Interviewer: How does a binder cover a patch of methionines and aromatic rings while accommodating the glutamates around it? That is the problem at this site on a bacterial SRPBCC domain-containing protein.

The target is: MNEAVKDELLMNIDQTVEIKAAPEKVFEGLITHLCYMEGEPGKPGLKLKLERKPGGRWYRDLGNDSGHLWGFVQSIKPPTLLEIFGPMMISNPVATHLIVRLAPTPTGTKLVFKNEVFGPVPEEYKDEMKEGMGKGWRQMLDALKRELES

The starting 94-residue minibinder is: FFFIFFFFLDPAYQYLLRLVRRGEGRNPRRREQARRLRRARGDGRSGLETILEIIEELLDEYEDDDELRRVLRFARRQVRYWLEILDDDDDDRS

Computed backbone of the complex, before any changes:
Amino acid sequence: MNEAVKDELLMNIDQTVEIKAAPEKVFEGLITHLCYMEGEPGKPGLKLKLERKPGGRWYRDLGNDSGHLWGFVQSIKPPTLLEIFGPMMISNPVATHLIVRLAPTPTGTKLVFKNEVFGPVPEEYKDEMKEGMGKGWRQMLDALKRELES
Amino acid sequence: FFFIFFFFLDPAYQYLLRLVRRGEGRNPRRREQARRLRRARGDGRSGLETILEIIEELLDEYEDDDELRRVLRFARRQVRYWLEILDDDDDDRS
């Protein structure tokens, strides 16, 4: 049995971006973008909270003891590491792992973004899901880059 | 730009459009479903409701295809979840 069959339960979204800003500014901007997901034009986006500590929640607070848990901070070491594990906005029985590493470069910061989805995603749906998630993360990282370099 | 649409809604839309387009030339129902899907894209809550209706129609039509039904139920669960989230957002205190 080869490893490819066992990896059917795992999807990967990997992104890299160079940003002409110090790692501290990139780290703060990243968290800002993780706490506000843009919505449709003319509609409000999604506001989240992130508790910056191991075991801290990344979640939507809807008031009245209501909300959604997107995950827990698994690791955090400002300004170089943020790692979160949880379901995000997926209601099917899957889990996600998000890890972001920042490294200084001569002109700024190299951001390496990895998002894994583990669980029984139908094969016929995986390509669409991977493409959609990839576009969403790419747009967020490009927006962060534009904001910090302007 | 619209992160939530790309992340979750567009995958369900794209999958369904491909499915119904395979029968579009031979099946008037698929042509009608395809037209509804194209109108639903990016149409917020109303678009999600249309997508859900089409999923339910397809589930009724493919009673004996267990694999296709598994994919359709996966998409349905996600769309239903998003309909709950968008309502909760609209009802939140500012």

Designer: It approaches mainly through helices 1 and 4. All structures and binding effects here are computed predictions, not measurements. Each variant is built on, and compared with, the best design so far.

Interviewer: Does F1S+E67K+Y81M+D89L help or hurt binding?

Designer: It is predicted to help, and carries forward. On helix 4, K67 removes a like charge near target E124, L89 gains packing against target G45 and L46, and M81 stays against target S91. Terminal S1 makes little contact. Less repulsion and extra packing are plausible causes, but no substitution is isolated.

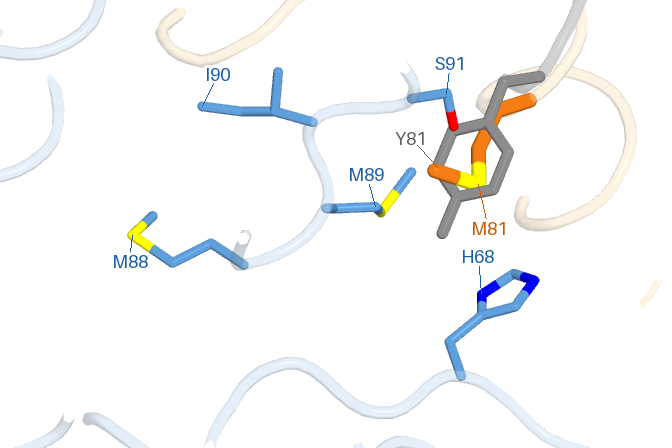
Y81M near target M89 and S91, with the old side chain gray, the new one orange and target residues blue. Throughout, dashed lines are the polar contacts of just the one model drawn; some don't hold up in repeat predictions, and the text doesn't count them.

Interviewer: Is D88G+L89T expected to enhance or reduce affinity?

Designer: Expected to do neither, so it is dropped. These helix 4 positions lose their packing against target L62, G45 and L46, though new contacts from binder K67 and W82 may compensate.

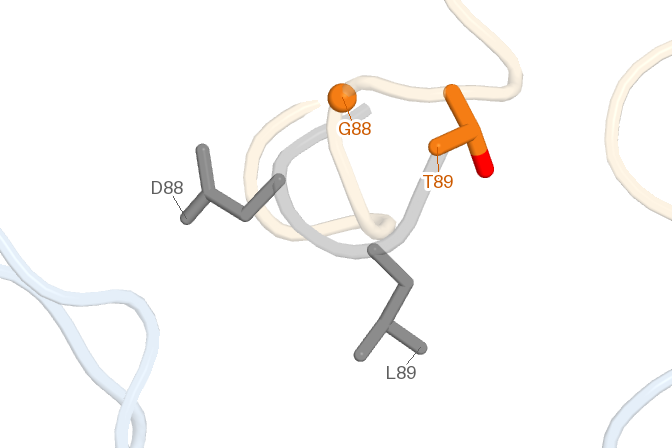
D88G and L89T, with the old binder laid onto the new pose.

Interviewer: I only have budget for improvements. Does F3E+F8I qualify?

Designer: No, predicted binding falls sharply, and the binder cannot be placed reliably. On helix 1, F3 previously lay against target G136, Q139 and M140, and F8 against target M89 and I90. A carboxylate and a smaller side chain probably replace those rings poorly.

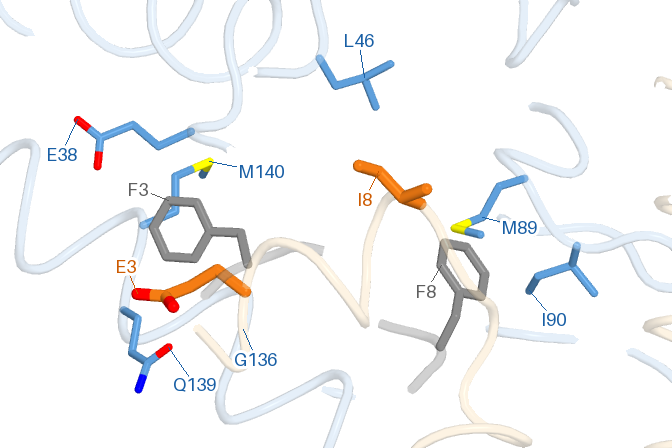
F3E and F8I near target M89, I90, G136 and M140.

Interviewer: How would you categorise G42A+M81A?

Designer: Affinity-neutral in the prediction, and not kept. Loop position 42 loses a marginal contact with target E40, and A81 only grazes target S91. Long side chains seem dispensable at 81, although packing also grows elsewhere.

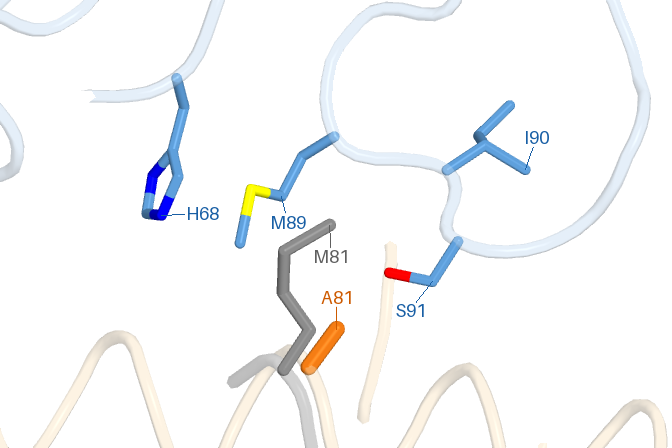
M81A near target M89 and S91.

Interviewer: What's the binding outcome of D43R+I85V?

Designer: A predicted improvement, and both stay. Loop residue R43 just reaches target E40, while V85 on helix 4 trades packing against target H68 for several light contacts. Positive charge may suit the acidic neighbourhood, but the contacts offer no clear explanation.

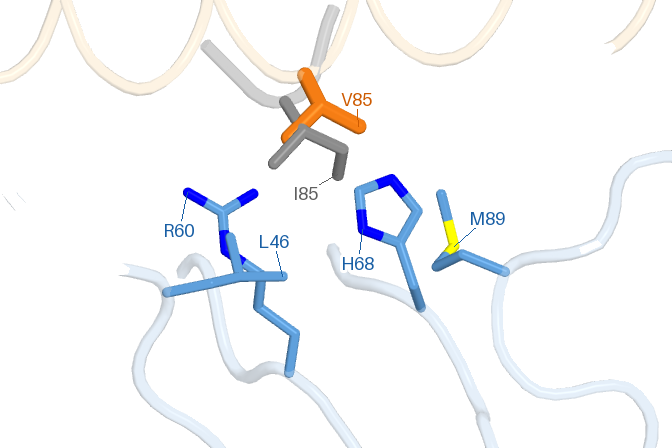
I85V among target L46, R60, H68 and M89.

Interviewer: How does S1K+F2M+P11V+F74K affect the bound state?

Designer: It is predicted to be greatly destabilised, with no dependable arrangement. Binder F74 had covered target V121, P122, Y125 and M129, where burying lysine would probably be costly. However, the other three substitutions also alter interface residues.

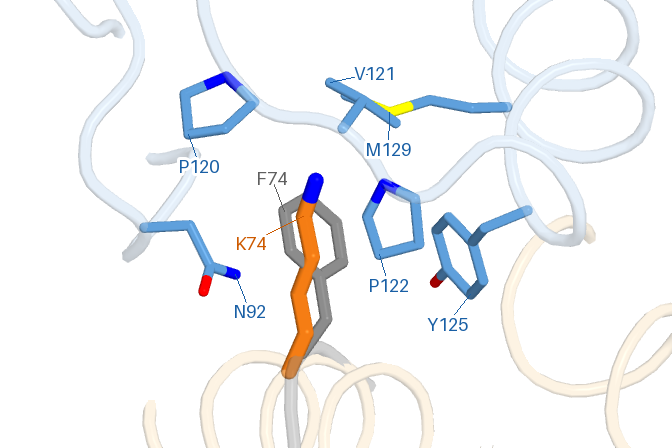
F74K laid onto the earlier design's pose, near target V121, P122, Y125 and M129.

Interviewer: Does P11R hurt or help?

Designer: It hurts predicted binding badly. This helix 1 proline nestles against target Y125, E128 and M129. Arginine forms salt bridges with target E128 and E131, but abandons Y125 and M129 and approaches the positive K135. Exposed ion pairs apparently cannot repay the lost fit.

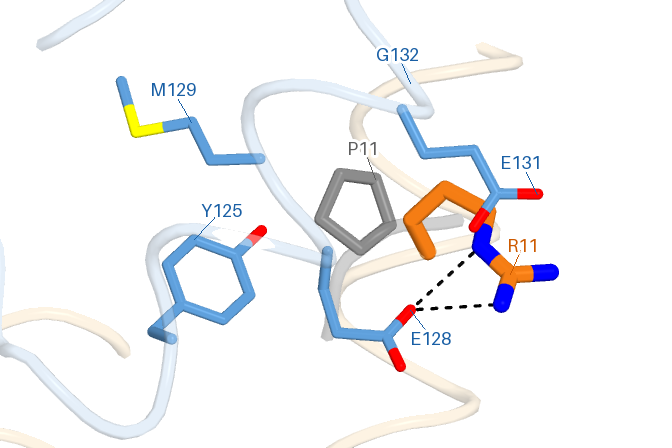
P11R near target Y125, E128, M129 and E131.

Interviewer: Should F6W+R43L+R70K+F74T enhance or reduce affinity?

Designer: A large reduction is expected, and the binder's placement becomes uncertain. Again the F74 ring is removed from its nonpolar patch, which suggests it matters. Yet enlarging binder F6 beside target K135, or replacing either lightly engaged arginine, could contribute.

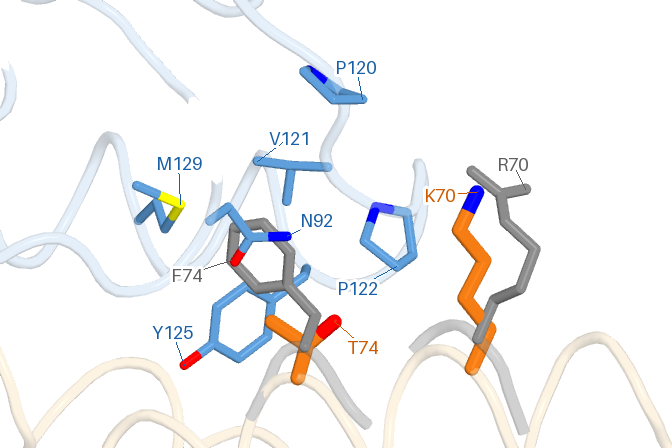
F74T and R70K near target N92, P122 and Y125.

Interviewer: Does W82F earn a place in my budget?

Designer: It doesn't; modelled binding goes down. On helix 4, phenylalanine still meets target M89, but lacks the indole NH that hydrogen-bonds to its backbone and no longer reaches target L46. Either loss could matter.

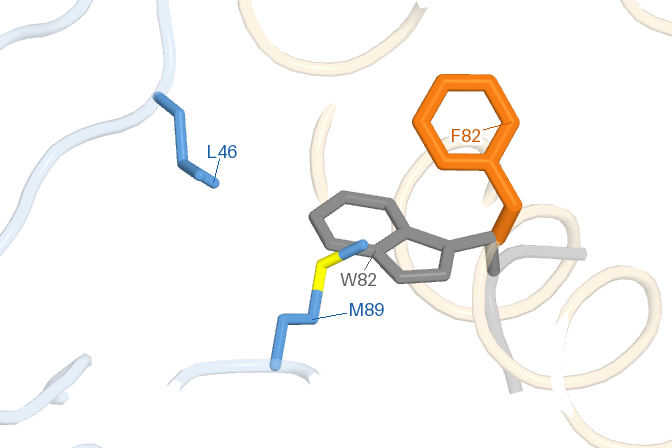
W82F beside target L46 and M89.

Interviewer: Which category fits F8M+A12E+R18N+L89A?

Designer: Strongly affinity-reducing, by prediction. Helix 1 loses ring packing against target W70, M89 and I90, plus the salt bridge from binder R18 to target E128. Binder A89 falls short of target L46. Binder E12 adds contacts with target Y125, apparently too little to compensate.

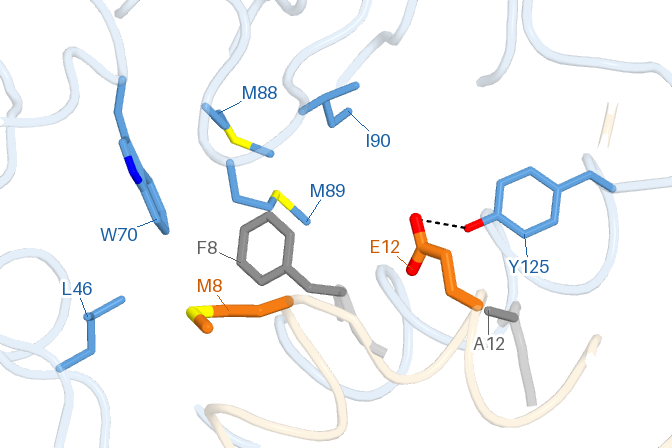
F8M and A12E near target W70, M89, I90 and Y125.

Interviewer: What comes of F7N+R43K?

Designer: A reduction in computed binding. Binder F7 sits against target M88, M133 and W137, whereas the small, polar asparagine reaches only M133. That seems the likelier cause, though position 43 also loses its faint contact with target E40.

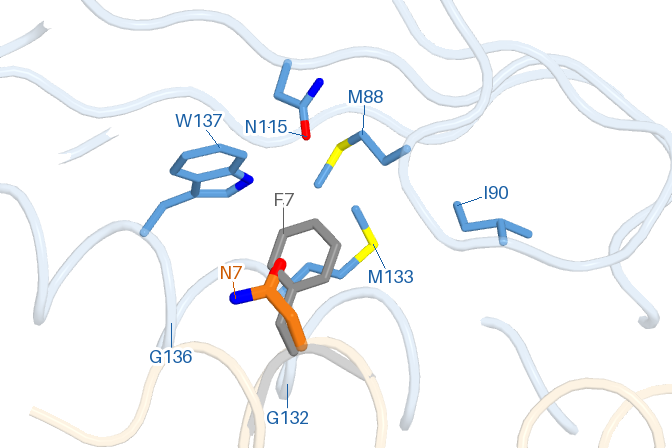
F7N near target M88, M133 and W137.

Interviewer: What does F2S do to the bound state?

Designer: The modelled complex is stabilised, so this becomes the best design so far. In the binder's opening loop, serine remains against target G39 and E40 and adds hydrogen bonds to E40 and the E38 backbone. This acidic target loop seems to prefer a small polar partner.

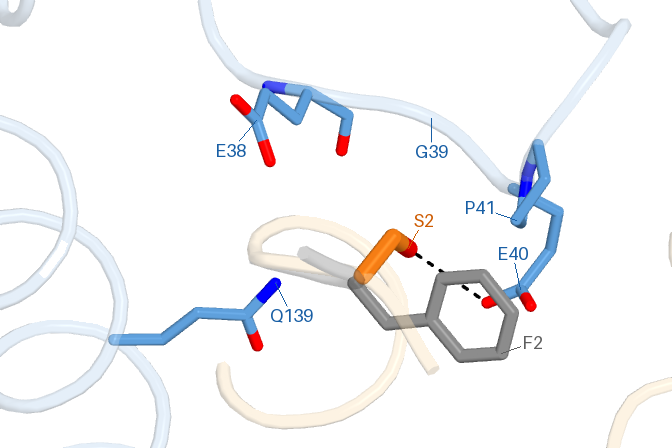
F2S beside target E38, G39 and E40.

Interviewer: Is I4L+D88E a help or a hindrance?

Designer: Neither, in the prediction, so it is left out. On helix 1, L4 adds packing against target L46, while binder E88 gains a salt bridge to target R60 and a hydrogen bond to target H68. Contacts lost at binder S2 and R93 may offset these.

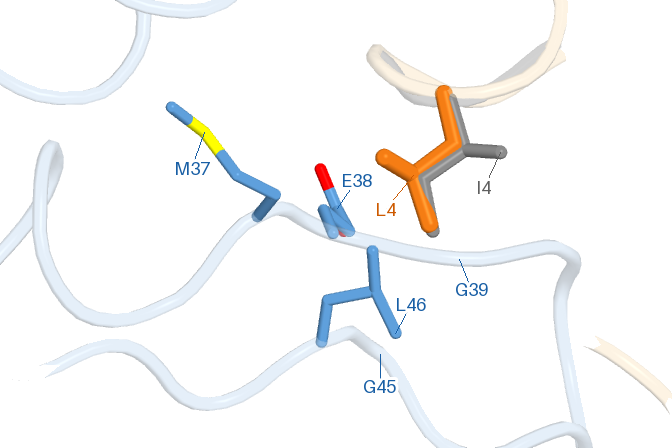
I4L near target M37, E38 and L46.

Interviewer: Would Q78E raise or lower affinity?

Designer: Neither is expected, and glutamine stays. On helix 4, glutamate keeps the hydrogen bond to the backbone of target S91 and adds bonds to target N92. The cost of stripping water from a charge may cancel that gain.

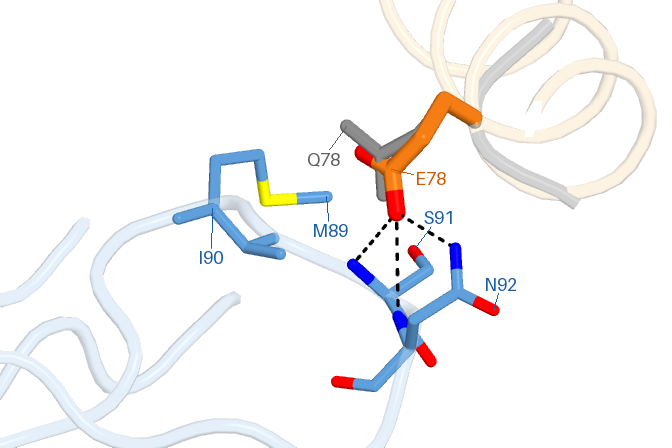
Q78E beside target I90, S91 and N92.

Interviewer: Does A75V+D92E qualify for the budget?

Designer: It does; predicted binding goes up, and both are kept. On helix 4, V75 rests against target Y125, which alanine hardly reached, although binder V71 gives up that contact. Binder E92 preserves the salt bridge to target R60. Better filling or longer reach could be responsible.

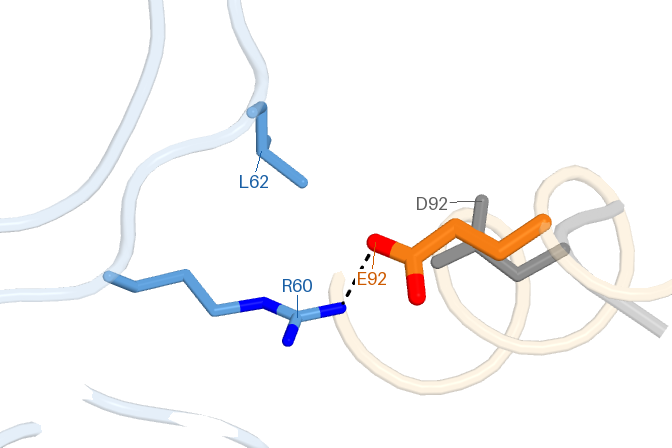
D92E near target R60 and L62.

Interviewer: How would you classify F7Y+R18P+V71L+L89A?

Designer: As strongly affinity-reducing in the prediction. Binder Y7 gains a hydrogen bond to target W137, and binder L71 shifts from target P122 to Y125. But binder P18 loses its links to target E124 and E128 and may distort helix 1, while A89 loses target L46.

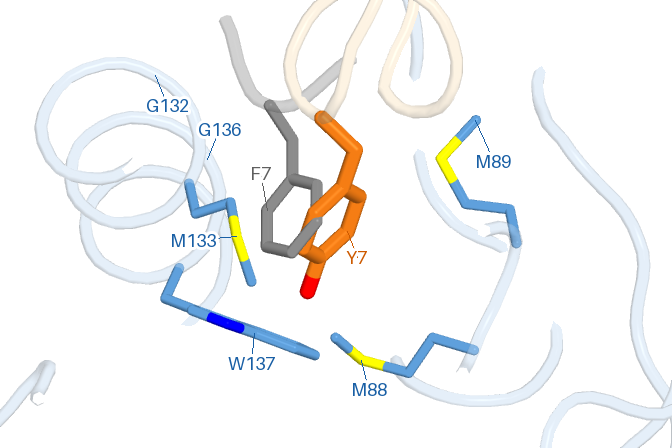
F7Y among target M88, M89, M133 and W137.

Interviewer: Which design is best overall?

Designer: The one carrying F1S+F2S+D43R+E67K+A75V+Y81M+I85V+D89L+D92E, predicted to bind far better than the start, with a confidently modelled interface.

Its sequence is: SSFIFFFFLDPAYQYLLRLVRRGEGRNPRRREQARRLRRARGRGRSGLETILEIIEELLDEYEDDDKLRRVLRFVRRQVRMWLEVLDDLDDERS

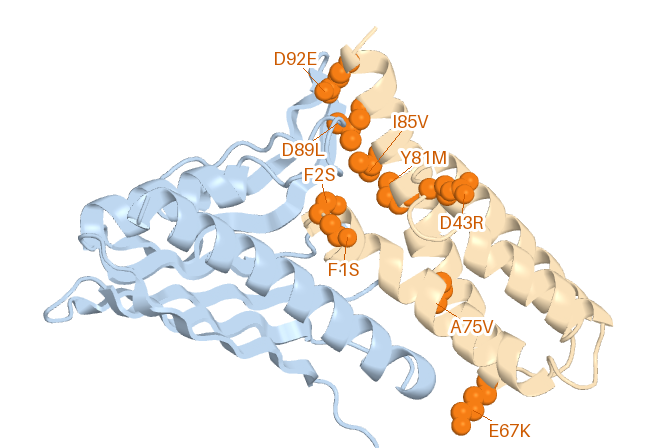
The final complex, with the target pale blue, the binder pale orange and side chains that differ from the start as orange spheres.

Interviewer: So what does this target want from a binder?

Designer: The predictions favor a nonpolar core: aromatic rings at binder positions 3, 7, 8 and 74, compact proline at 11, and tryptophan at 82 for both packing and hydrogen bonding. Single substitutions support only those last two.

Around that core, they favor small, polar serine at 2. Evidence from combined substitutions supports valine at 75, leucine at 89 and complementary charges: binder R18, K67 and E92 opposite target E128, E124 and R60, respectively.

They argue against putting charged or small polar side chains in place of core rings, introducing proline at 18, or trading close packing for exposed salt bridges.